Interface edits in an antibody Fv against a Roadblock/LC7 protein

The target is a Roadblock/LC7 domain-containing protein from Thermogladius, and the sequence used may be a single domain of it. Its site spans a strand, the face of a helix and the adjoining loops.

Target sequence: MEEAVLIVMDLNGRVMNFAADLNTPRELIESLSKLGYGAHKALSGLAAMVGLGGVGKIDFEVEGLHITVSQQAGRIIVVAHRALREVAGRGGAVAET

Starting Fv: VH: QVQLQESGPGLVQPSQSLSITCTVSGFSLTSNSVHWVRQSPGKGLEWLGVIYKSDWEAYNAAFISRLSISKDNSKSQVFFKMNSLQTNDTAIYFCVRGDAYTEALDYWGQGTLVTVSA VL: DVLMTQTPLSLPVSLGDQASISCRSSQTLVDSNGDIKLEWYLQKPGQSPKLLIYKASNRASGVPDRFSGSGSGTDFTLKISRVEAADLGVYYCFQQVQLFLTFGGGTKLEIK

A model of the two together, with the target as the first chain:
């Protein structure tokens, strides 16, 4: 089972739209938007500092969430999903913020 | 006692920008959110956006391209700026406190009328 | 966006009547904590809106007990057991379940 959150932000990090299940807390959307924007800004700044082009995609994991950040058509797009957390085998799934 | 008061220009020409300052007292902007709501004859109450105690902002999707909300916690002021006004933006604009626990809109400013006419 | 539909648009009453106002949402207003993120506001003529009910059924401070809110999921009702002149005005429901918050269209409570 996957939990998926999609966030679309403008280039200043303001959330323009999102898609998530109805149980997704507002605080998770806030945290993911901040994390995705922060990662995008930081890595784009580093790439520019060393003369590289823009950042295409950033993939990372935080607390069992697989997070992809990309820039498309003047928007920052964050996709987060959780594969079922595997703790001691089939103990169950935990969705966390 | 909790109070919010809007200060705005009253009259705005089409295509110009609107700036409103909300001055708050009786609570801290580090403890409560502040929302912006407008009221027009054709649409009733419309939620426009919020700035949370964490400085995070959220906006009505229809307004996000032309609206910004900011604040200065030390001055107890929340700032509302909306660009590219048209006549259908004529409304009473409110700043509104979100309760720290329930988030309900428990205290409303008196509102400021903004008229957009040529 | 969560759509909020209020019925009726206008509700004529006599003083002392019971009044009932409906609000329907396009999706559940129950959040991850089990809280129902539905609120009711009254705007009297010439005044700012005032909070009546939060979390679907809790009266705000100073609100008389003749106001009661109920409902679950997507269907909500505000009841006024004995309408007084001070109750006349426009009633709005409002949802805060996620990021984009919305008001209902309003129900005007007026004298028959």
């Amino acid at each position: 089972m996957e939990e998926a959150v999609l966030i679309v932000m403008d280039l200043n990090g303001r959330v323009m739209n999102f898609a998530a299940d109805l149980n997704t807390p507002r605080e998770l959307i806030e945290s993911l938007s901040k994390l995705g924007y922060g990662a995008h800004k930081a890595l784009s700044g580093l790439a520019a500092m060393v003369g590289l082009g823009g950042v295409g995609k950033i993939d990372f994991e935080v607390e069992g969430l697989h997070i992809t950040v990309s820039q498309q058509a003047g928007r920052i797009i964050v996709v987060a999903h959780r594969a079922l957390r595997e703790v001691a085998g089939r103990g169950g799934a935990v969705a966390e913020t | 006692q909790v109070q919010l008061q809007e200060s705005g220009p009253g009259l705005v020409q089409p295509s110009q920008s609107l700036s409103i300052t909300c001055t708050v007292s009786g609570f801290s902007l580090t403890s409560n959110s502040v929302h912006w709501v407008r009221q027009s004859p054709g649409k009733g109450l419309e939620w426009l956006g919020v700035i949370y105690k964490s400085d995070w902002e959220a906006y009505n999707a229809a307004f996000i391209s032309r609206l910004s909300i900011s604040k200065d916690n030390s001055k107890s002021q929340v700032f509302f700026k909306m660009n590219s006004l048209q006549t259908n933006d004529t409304a009473i604009y409110f700043c509104v406190r979100g309760d720290a626990y329930t988030e309900a809109l428990d205290y409303w400013g008196q509102g400021t009328l903004v008229t957009v006419s040529a | 966006d969560v759509l909020m539909t209020q019925t009726p648009l206008s509700l004529p009453v006599s003083l002392g009547d019971q009044a009932s106002i409906s609000c329907r949402s396009s999706q559940t207003l129950v959040d991850s904590n089990g809280d129902i993120k539905l609120e009711w506001y009254l705007q009297k003529p010439g005044q700012s809106p005032k909070l009546l009910i939060y979390k679907a059924s809790n009266r705000a401070s100073g609100v008389p007990d003749r106001f009661s809110g109920s409902g679950s999921g997507t269907d909500f009702t505000l009841k006024i057991s004995r309408v007084e002149a001070a109750d006349l005005g426009v009633y709005y429901c409002f949802q805060q379940v996620q990021l984009f918050l919305t008001f209902g269209g309003g129900t005007k409570l007026e004298i028959k």

Numbering runs sequentially along each chain, without an antibody scheme, and binder residues are marked heavy or light. All structures and binding outcomes here are predictions, with no experimental measurement behind them.

The starting heavy chain meets the target helix from Arg26 to Lys34 and also reaches target Arg14 and Met16. The light chain covers the strand around target Phe18 and the loop from Asp21 to Pro25. Each mutant is made from, and compared with, the best design so far, called the template.

The first mutant is heavy W56K + light Q98Y. Heavy Trp56 lies against target Arg26, Ile29, Glu30 and Lys34 and hydrogen-bonds to Ser33, while light Gln98 touches target Phe18 and bonds to the Asp21 backbone. The pair tends to worsen predicted binding. No reliable placement emerges, but trading a broad ring for a positive charge near two basic target residues may contribute.

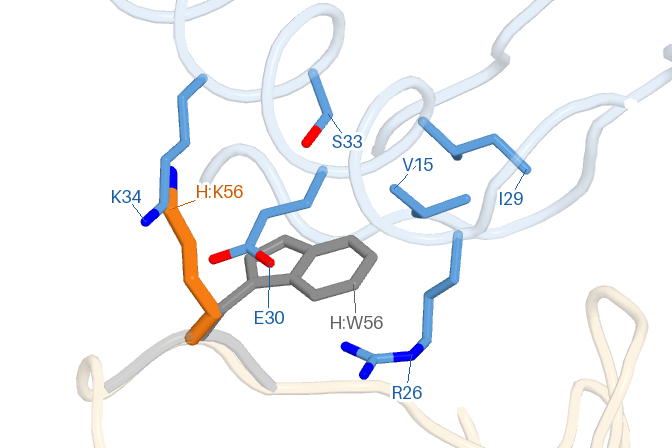
Heavy W56K is overlaid on the template pose near target Arg26, Ile29, Glu30, Ser33 and Lys34, with the old side chain gray, the new one orange and target residues blue. Throughout, dashed lines are the polar contacts of just the one model drawn; only those that persist from model to model count as bonds in the text.

In heavy S54G + heavy Y59W + light S32L, the original residues respectively hydrogen-bond to target Glu30, rest on Arg14 and touch Pro25. Modeling suggests that the binder loses affinity. Its position is uncertain, and although glycine cannot supply the serine's hydroxyl, either enlarged side chain could also be responsible.

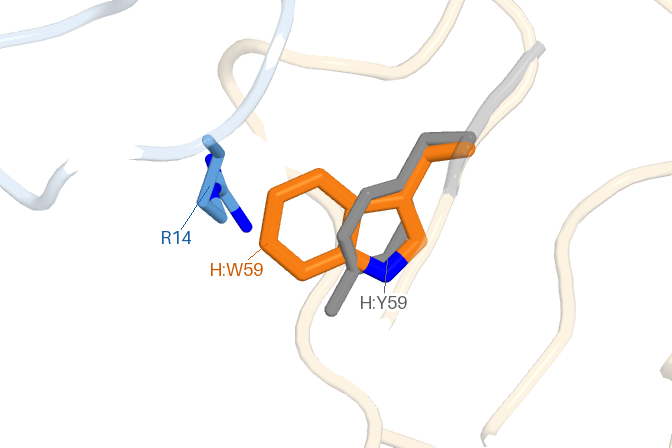
Heavy Y59W is overlaid on the template pose beside target Arg14.

Heavy E103P + light S32G replaces a glutamate that forms a salt bridge with target Arg26, close to the like-charged Glu27, and the serine against target Pro25. Carrying these edits, the binder is predicted to be impaired in binding. The new contacts are unresolved, though proline's inability to pair with the arginine's charge is a plausible cause.

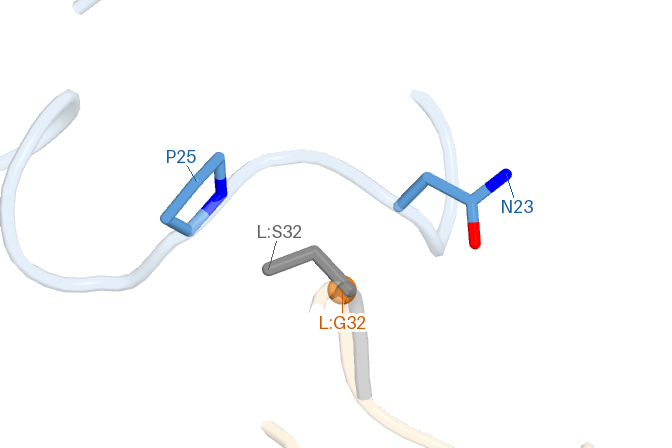
Light S32G is overlaid on the template pose near target Asn23 and Pro25.

Heavy Y52R + light Q27L alters the tyrosine lying on target Arg26 and the glutamine touching target Leu22. With these edits, the binder's computed hold loosens. No dependable pose is found, but an arginine in place of the ring could repel Arg26.

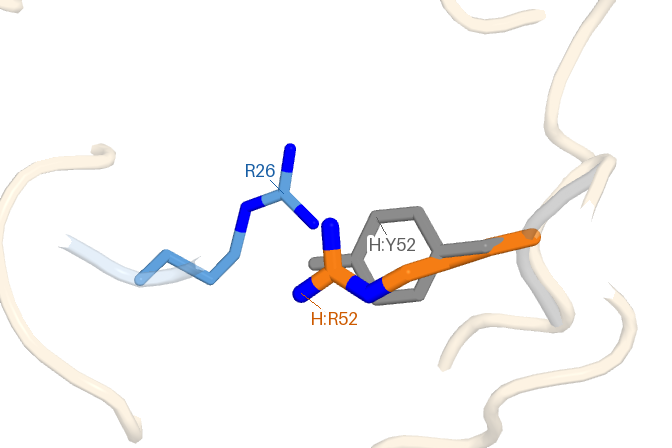
Heavy Y52R is overlaid on the template pose beside target Arg26.

Heavy W56Y + light T28Q changes the tryptophan spanning the target helix and a threonine against target Leu22. The modeled complex is likely tighter, and this mutant becomes the template. Heavy Tyr56 keeps target Glu30, Lys34 and the hydrogen bond to Ser33 but gives up Arg26 and Ile29. Light Gln28 still touches target Leu22, and heavy Ser54 loses its bond to target Glu30. These contacts do not explain the gain.

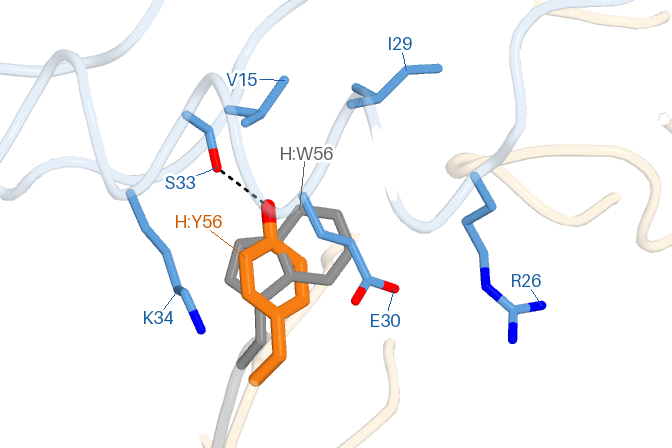
Heavy W56Y is shown with target Arg26, Ile29, Glu30, Ser33 and Lys34.

Light Q98S + L99I edits two neighbors in CDR-L3. In this template, light Gln98 contacts target Phe18 and Ile29 and bonds to the backbone of Asp21 and Thr24, while light Leu99 sits on target Val15 and Phe18. For this mutant, predicted affinity declines sharply. The binder cannot be placed with confidence, but serine may be too short to reach the loop backbone.

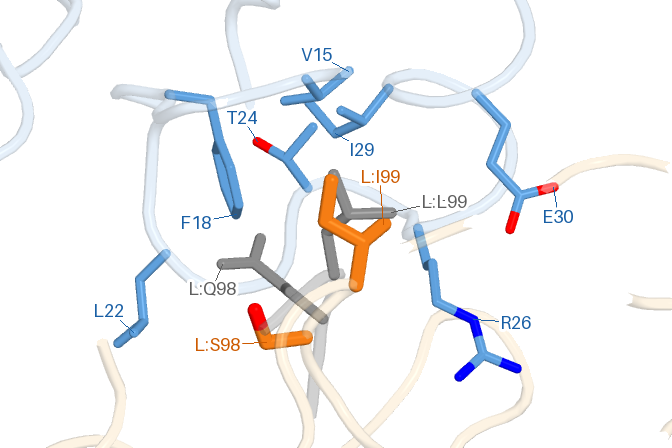
Light Q98S + L99I is shown with target Val15, Phe18, Leu22, Thr24 and Ile29.

Consider heavy Y56T + Y59P, which removes one ring from target Glu30, Ser33 and Lys34 and another from target Arg14. It tends to worsen predicted binding greatly. The geometry is unsettled, so lost aromatic surface and a proline distorting CDR-H2 both remain possible explanations.

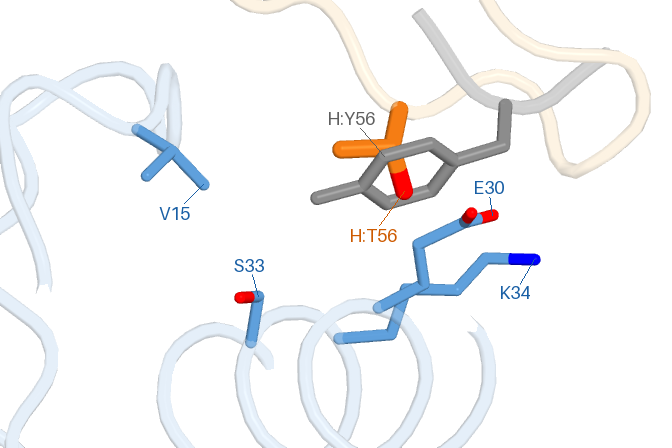
Heavy Y56T is shown with target Val15, Glu30, Ser33 and Lys34.

Heavy Y56E + light L99I replaces the same helix-facing tyrosine and the leucine on target Val15 and Phe18. Modeling suggests a large loss of affinity. No trustworthy contacts result. Glutamate may be unwelcome beside target Glu30, although its effect cannot be separated from that of the isoleucine.

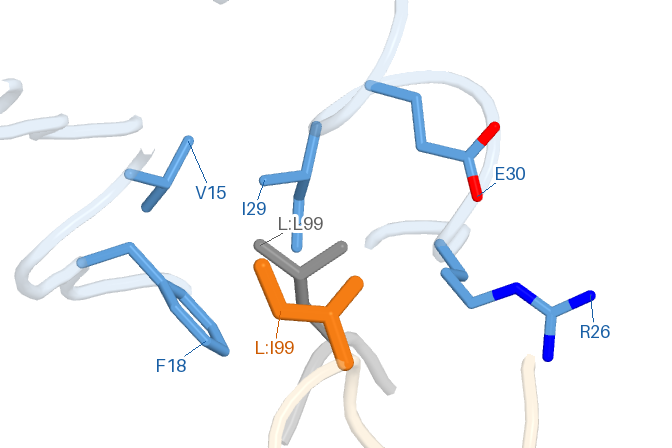
Light L99I is overlaid on the template pose near target Val15, Phe18 and Arg26.

Light V30Y + L99E changes a valine that only grazes target Leu22, along with the leucine on target Val15 and Phe18. Carrying both edits, the binder is expected to be severely impaired in binding. Its placement is unclear, but burying a carboxylate against that hydrophobic patch would probably be costly.

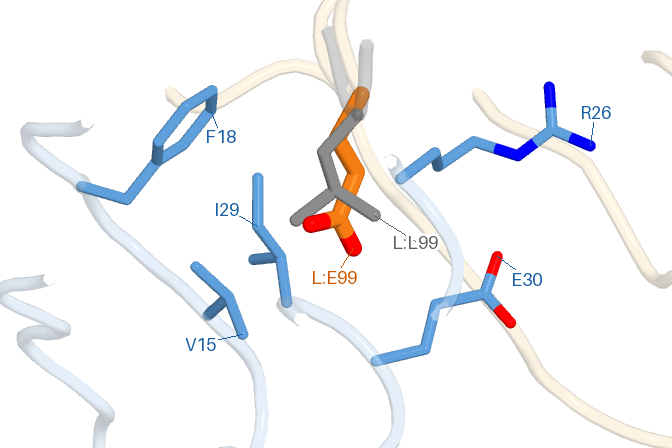
Light L99E is overlaid on the template pose near target Val15, Phe18 and Ile29.

Light S32A + L99M replaces the serine beside target Pro25 and, again, the leucine on target Val15 and Phe18. With these edits, the predicted hold loosens markedly. There is no firm structure to account for this. The missing hydroxyl or the greater flexibility of methionine could each play a part.

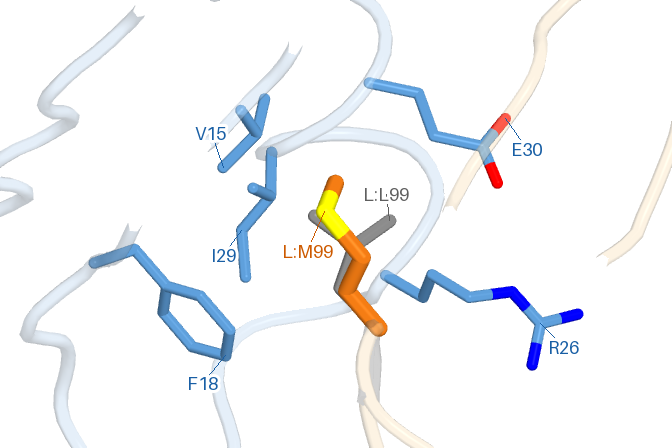
Light L99M is shown with target Val15, Phe18, Arg26 and Ile29.

Heavy Y52F + light S32N alters the ring against target Arg26 and the serine against target Pro25. The modeled complex is likely far looser than with the template. The new arrangement is undetermined. Both edits remove a hydroxyl and asparagine adds bulk, but the size of the loss is unexplained.

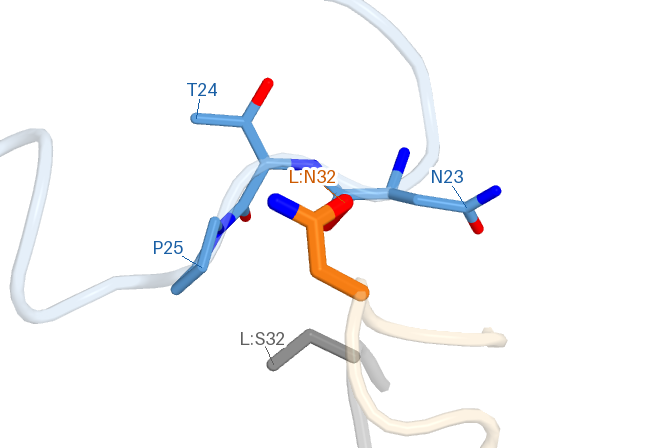
Light S32N is shown with target Asn23, Thr24 and Pro25.

In heavy Y52W + heavy Y56W + light L99I, the outgoing tyrosines cover target Arg26 and the helix surface at Glu30, Ser33 and Lys34, while the leucine covers target Val15 and Phe18. For this mutant, predicted affinity improves, and it becomes the template.

Heavy Trp52 stays on target Arg26, and the restored heavy Trp56 contacts target Ile29, Glu30 and Lys34 without the Ser33 bond. Light Ile99 keeps the hydrophobic patch and also reaches target Arg26. Heavy Ser54 regains its bond to target Glu30, and light Gln98 gains a backbone hydrogen bond to target Arg26. The larger rings and reshaped aliphatic side chain may together fit the helix more closely, though no edit can be credited alone. Light L99I also appears in two mutants predicted to be much weaker, so an edit should not be judged from one combination.

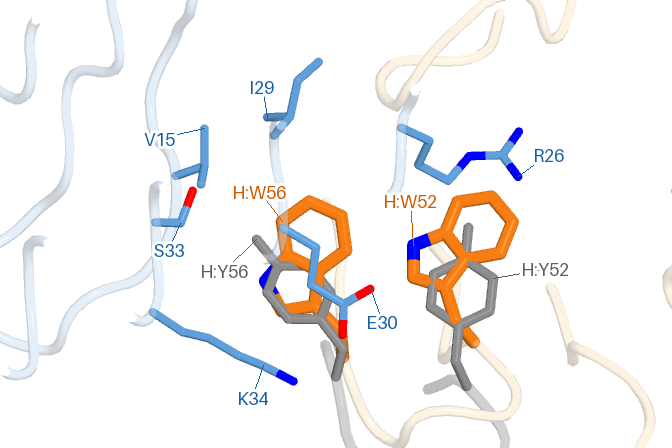
Heavy Y52W + Y56W is shown with target Arg26, Ile29, Glu30, Ser33 and Lys34.

Consider light K37R + Q98K. Light Lys37 has no steady partner, whereas light Gln98 now touches target Phe18 and Leu22, bonds to the backbone of Asp21 and Thr24, and makes the backbone bond to Arg26. The pair tends to improve predicted binding and is carried into the template.

Light Lys98 keeps target Phe18 and bonds to the backbone of Asp21, Leu22 and Thr24, though the Arg26 bond is gone. Light Gln28 gains contact with target Leu22, as does light Phe100 with target Met16. A lysine amine suits a cluster of backbone carbonyls, which may outweigh the like-charge approach of light Arg37 to target Arg26. Neither edit is tested separately.

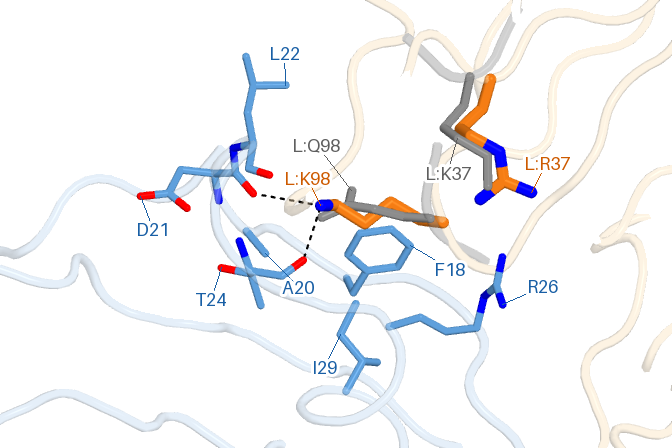
Light K37R + Q98K is shown with target Phe18, Asp21, Leu22, Thr24 and Arg26.

Heavy S54T + Y101T changes the serine bonded to target Glu30 and a CDR-H3 tyrosine with no lasting target contact. Modeling suggests that the binder retains about the same affinity, and the template stays. Heavy Thr54 preserves the bond, presumably through its hydroxyl, and heavy Thr101 likewise has no steady partner. At target Leu22, a new backbone-to-backbone bond from light Ser32 may offset lost packing by light Gln28.

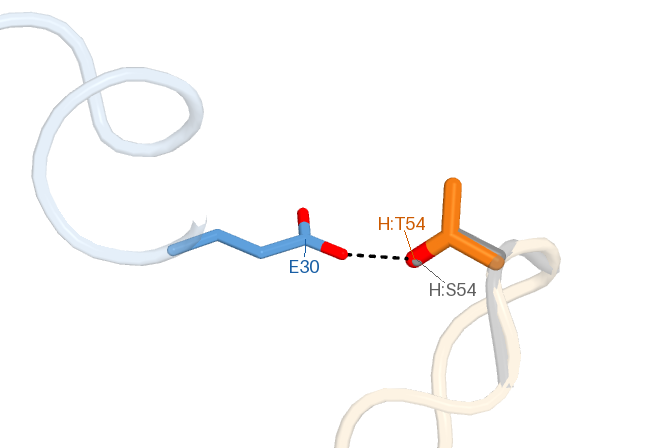
Heavy S54T is shown beside target Glu30.

Heavy E103I + light S32V replaces the salt-bridge partner of target Arg26 and the serine that now lies against target Asn23 and Pro25. Carrying these edits, the binder is predicted to be strongly impaired in binding. It finds no well-defined position. Loss of the charge pair is again plausible, but both mutants lacking heavy Glu103 also alter light Ser32.

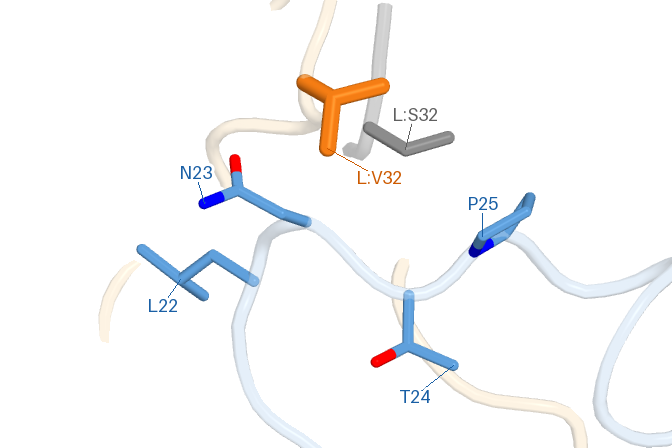
Light S32V is overlaid on the template pose near target Leu22, Asn23, Thr24 and Pro25.

Heavy S54T + A58N edits the serine bonded to target Glu30 and a CDR-H2 alanine without a consistent contact. The modeled complex is likely tighter, and the mutant becomes the template. Heavy Thr54 maintains the Glu30 bond, while heavy Asn58 only brushes target Val15. The earlier neutral mutant also contains heavy S54T, suggesting that the accompanying edit matters, but the contacts offer little explanation.

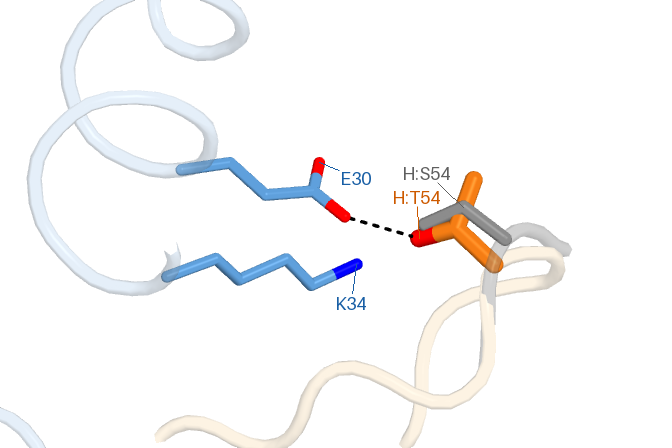
Heavy S54T is shown with target Glu30 and Lys34.

Heavy Y59T + light F100M replaces the tyrosine on target Arg14 and a phenylalanine lying along target Val15, Met16, Asn17 and Phe18. With these edits, the computed hold loosens considerably. No credible pose remains, perhaps because neither replacement offers the flat, rigid surface of a ring.

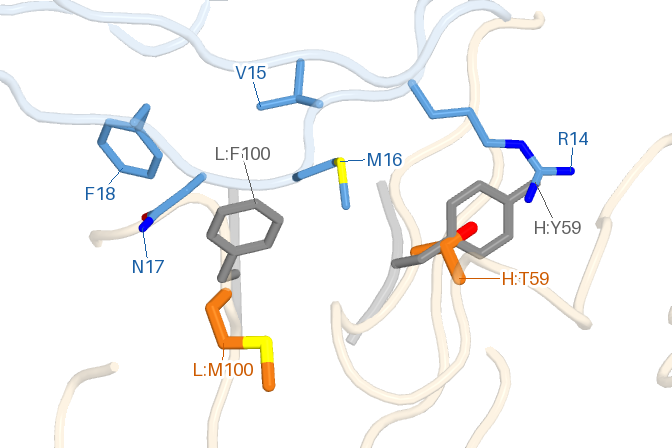
Heavy Y59T + light F100M is overlaid on the template pose along target Arg14 to Phe18.

Heavy Y59E + light S32Y changes the tyrosine on target Arg14 and the serine against target Asn23 and Pro25. For this mutant, predicted affinity declines steeply. The binder shifts, neither new residue makes a steady contact, and light Phe100 leaves target Asn17. Glutamate thus forms no lasting salt bridge with Arg14, and tyrosine may be too large for the space beside the loop.

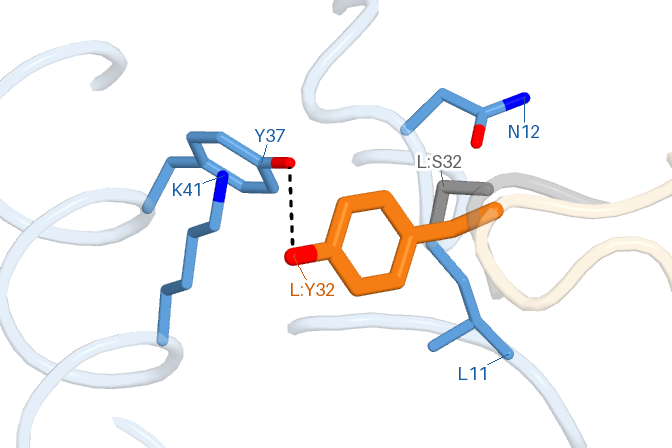
Light S32Y is shown with the template overlaid on the new pose, near target Leu11, Asn12, Tyr37 and Lys41.

The best design overall is the template formed by adding heavy S54T + A58N, and it is predicted to bind far better than the starting Fv. In all it carries heavy Y52W + S54T + A58N and light T28Q + K37R + Q98K + L99I, with heavy position 56 back at tryptophan.

Final Fv: VH: QVQLQESGPGLVQPSQSLSITCTVSGFSLTSNSVHWVRQSPGKGLEWLGVIWKTDWENYNAAFISRLSISKDNSKSQVFFKMNSLQTNDTAIYFCVRGDAYTEALDYWGQGTLVTVSA VL: DVLMTQTPLSLPVSLGDQASISCRSSQQLVDSNGDIRLEWYLQKPGQSPKLLIYKASNRASGVPDRFSGSGSGTDFTLKISRVEAADLGVYYCFQQVKIFLTFGGGTKLEIK

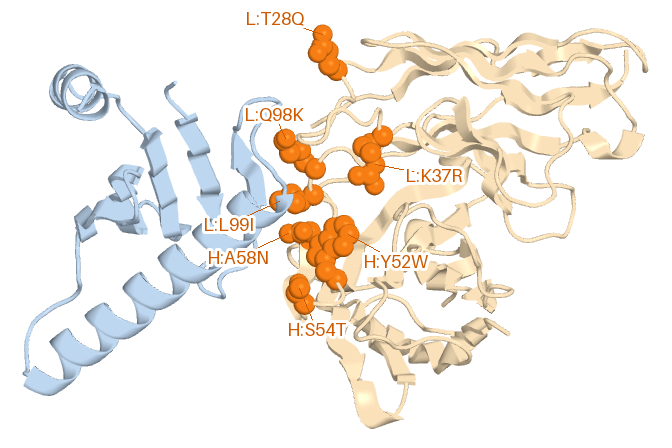
The whole final complex is shown with the target pale blue, the binder pale orange and side chains that differ from the start as orange spheres.

On the target helix, the predictions favor large aromatic side chains with polar partners alongside. Heavy Trp52 covers target Arg26 while heavy Glu103 pairs with its charge. Tryptophan or tyrosine at heavy 56 covers target Glu30 and Lys34, and threonine or serine at heavy 54 offers Glu30 a hydroxyl.

Along the strand and loops, they favor a branched hydrophobic residue at light 99 for target Val15 and Phe18, phenylalanine at light 100, and a long hydrogen-bond donor at light 98, lysine in the best design, for the backbone of target Asp21, Leu22 and Thr24. They also favor keeping light Ser32 beside target Pro25 and heavy Tyr59 on target Arg14, which heavy framework residues Ile64 and Leu67 hold through backbone hydrogen bonds.

The predictions disfavor charged or small residues in place of the interface rings, an acid at light 99, and removal of the Arg26 salt bridge. Every mutant altering light Ser32 or heavy Tyr59 is also predicted to bind less well. Because all edits come in combinations, these preferences are inferences about each position, best supported where several mutants agree.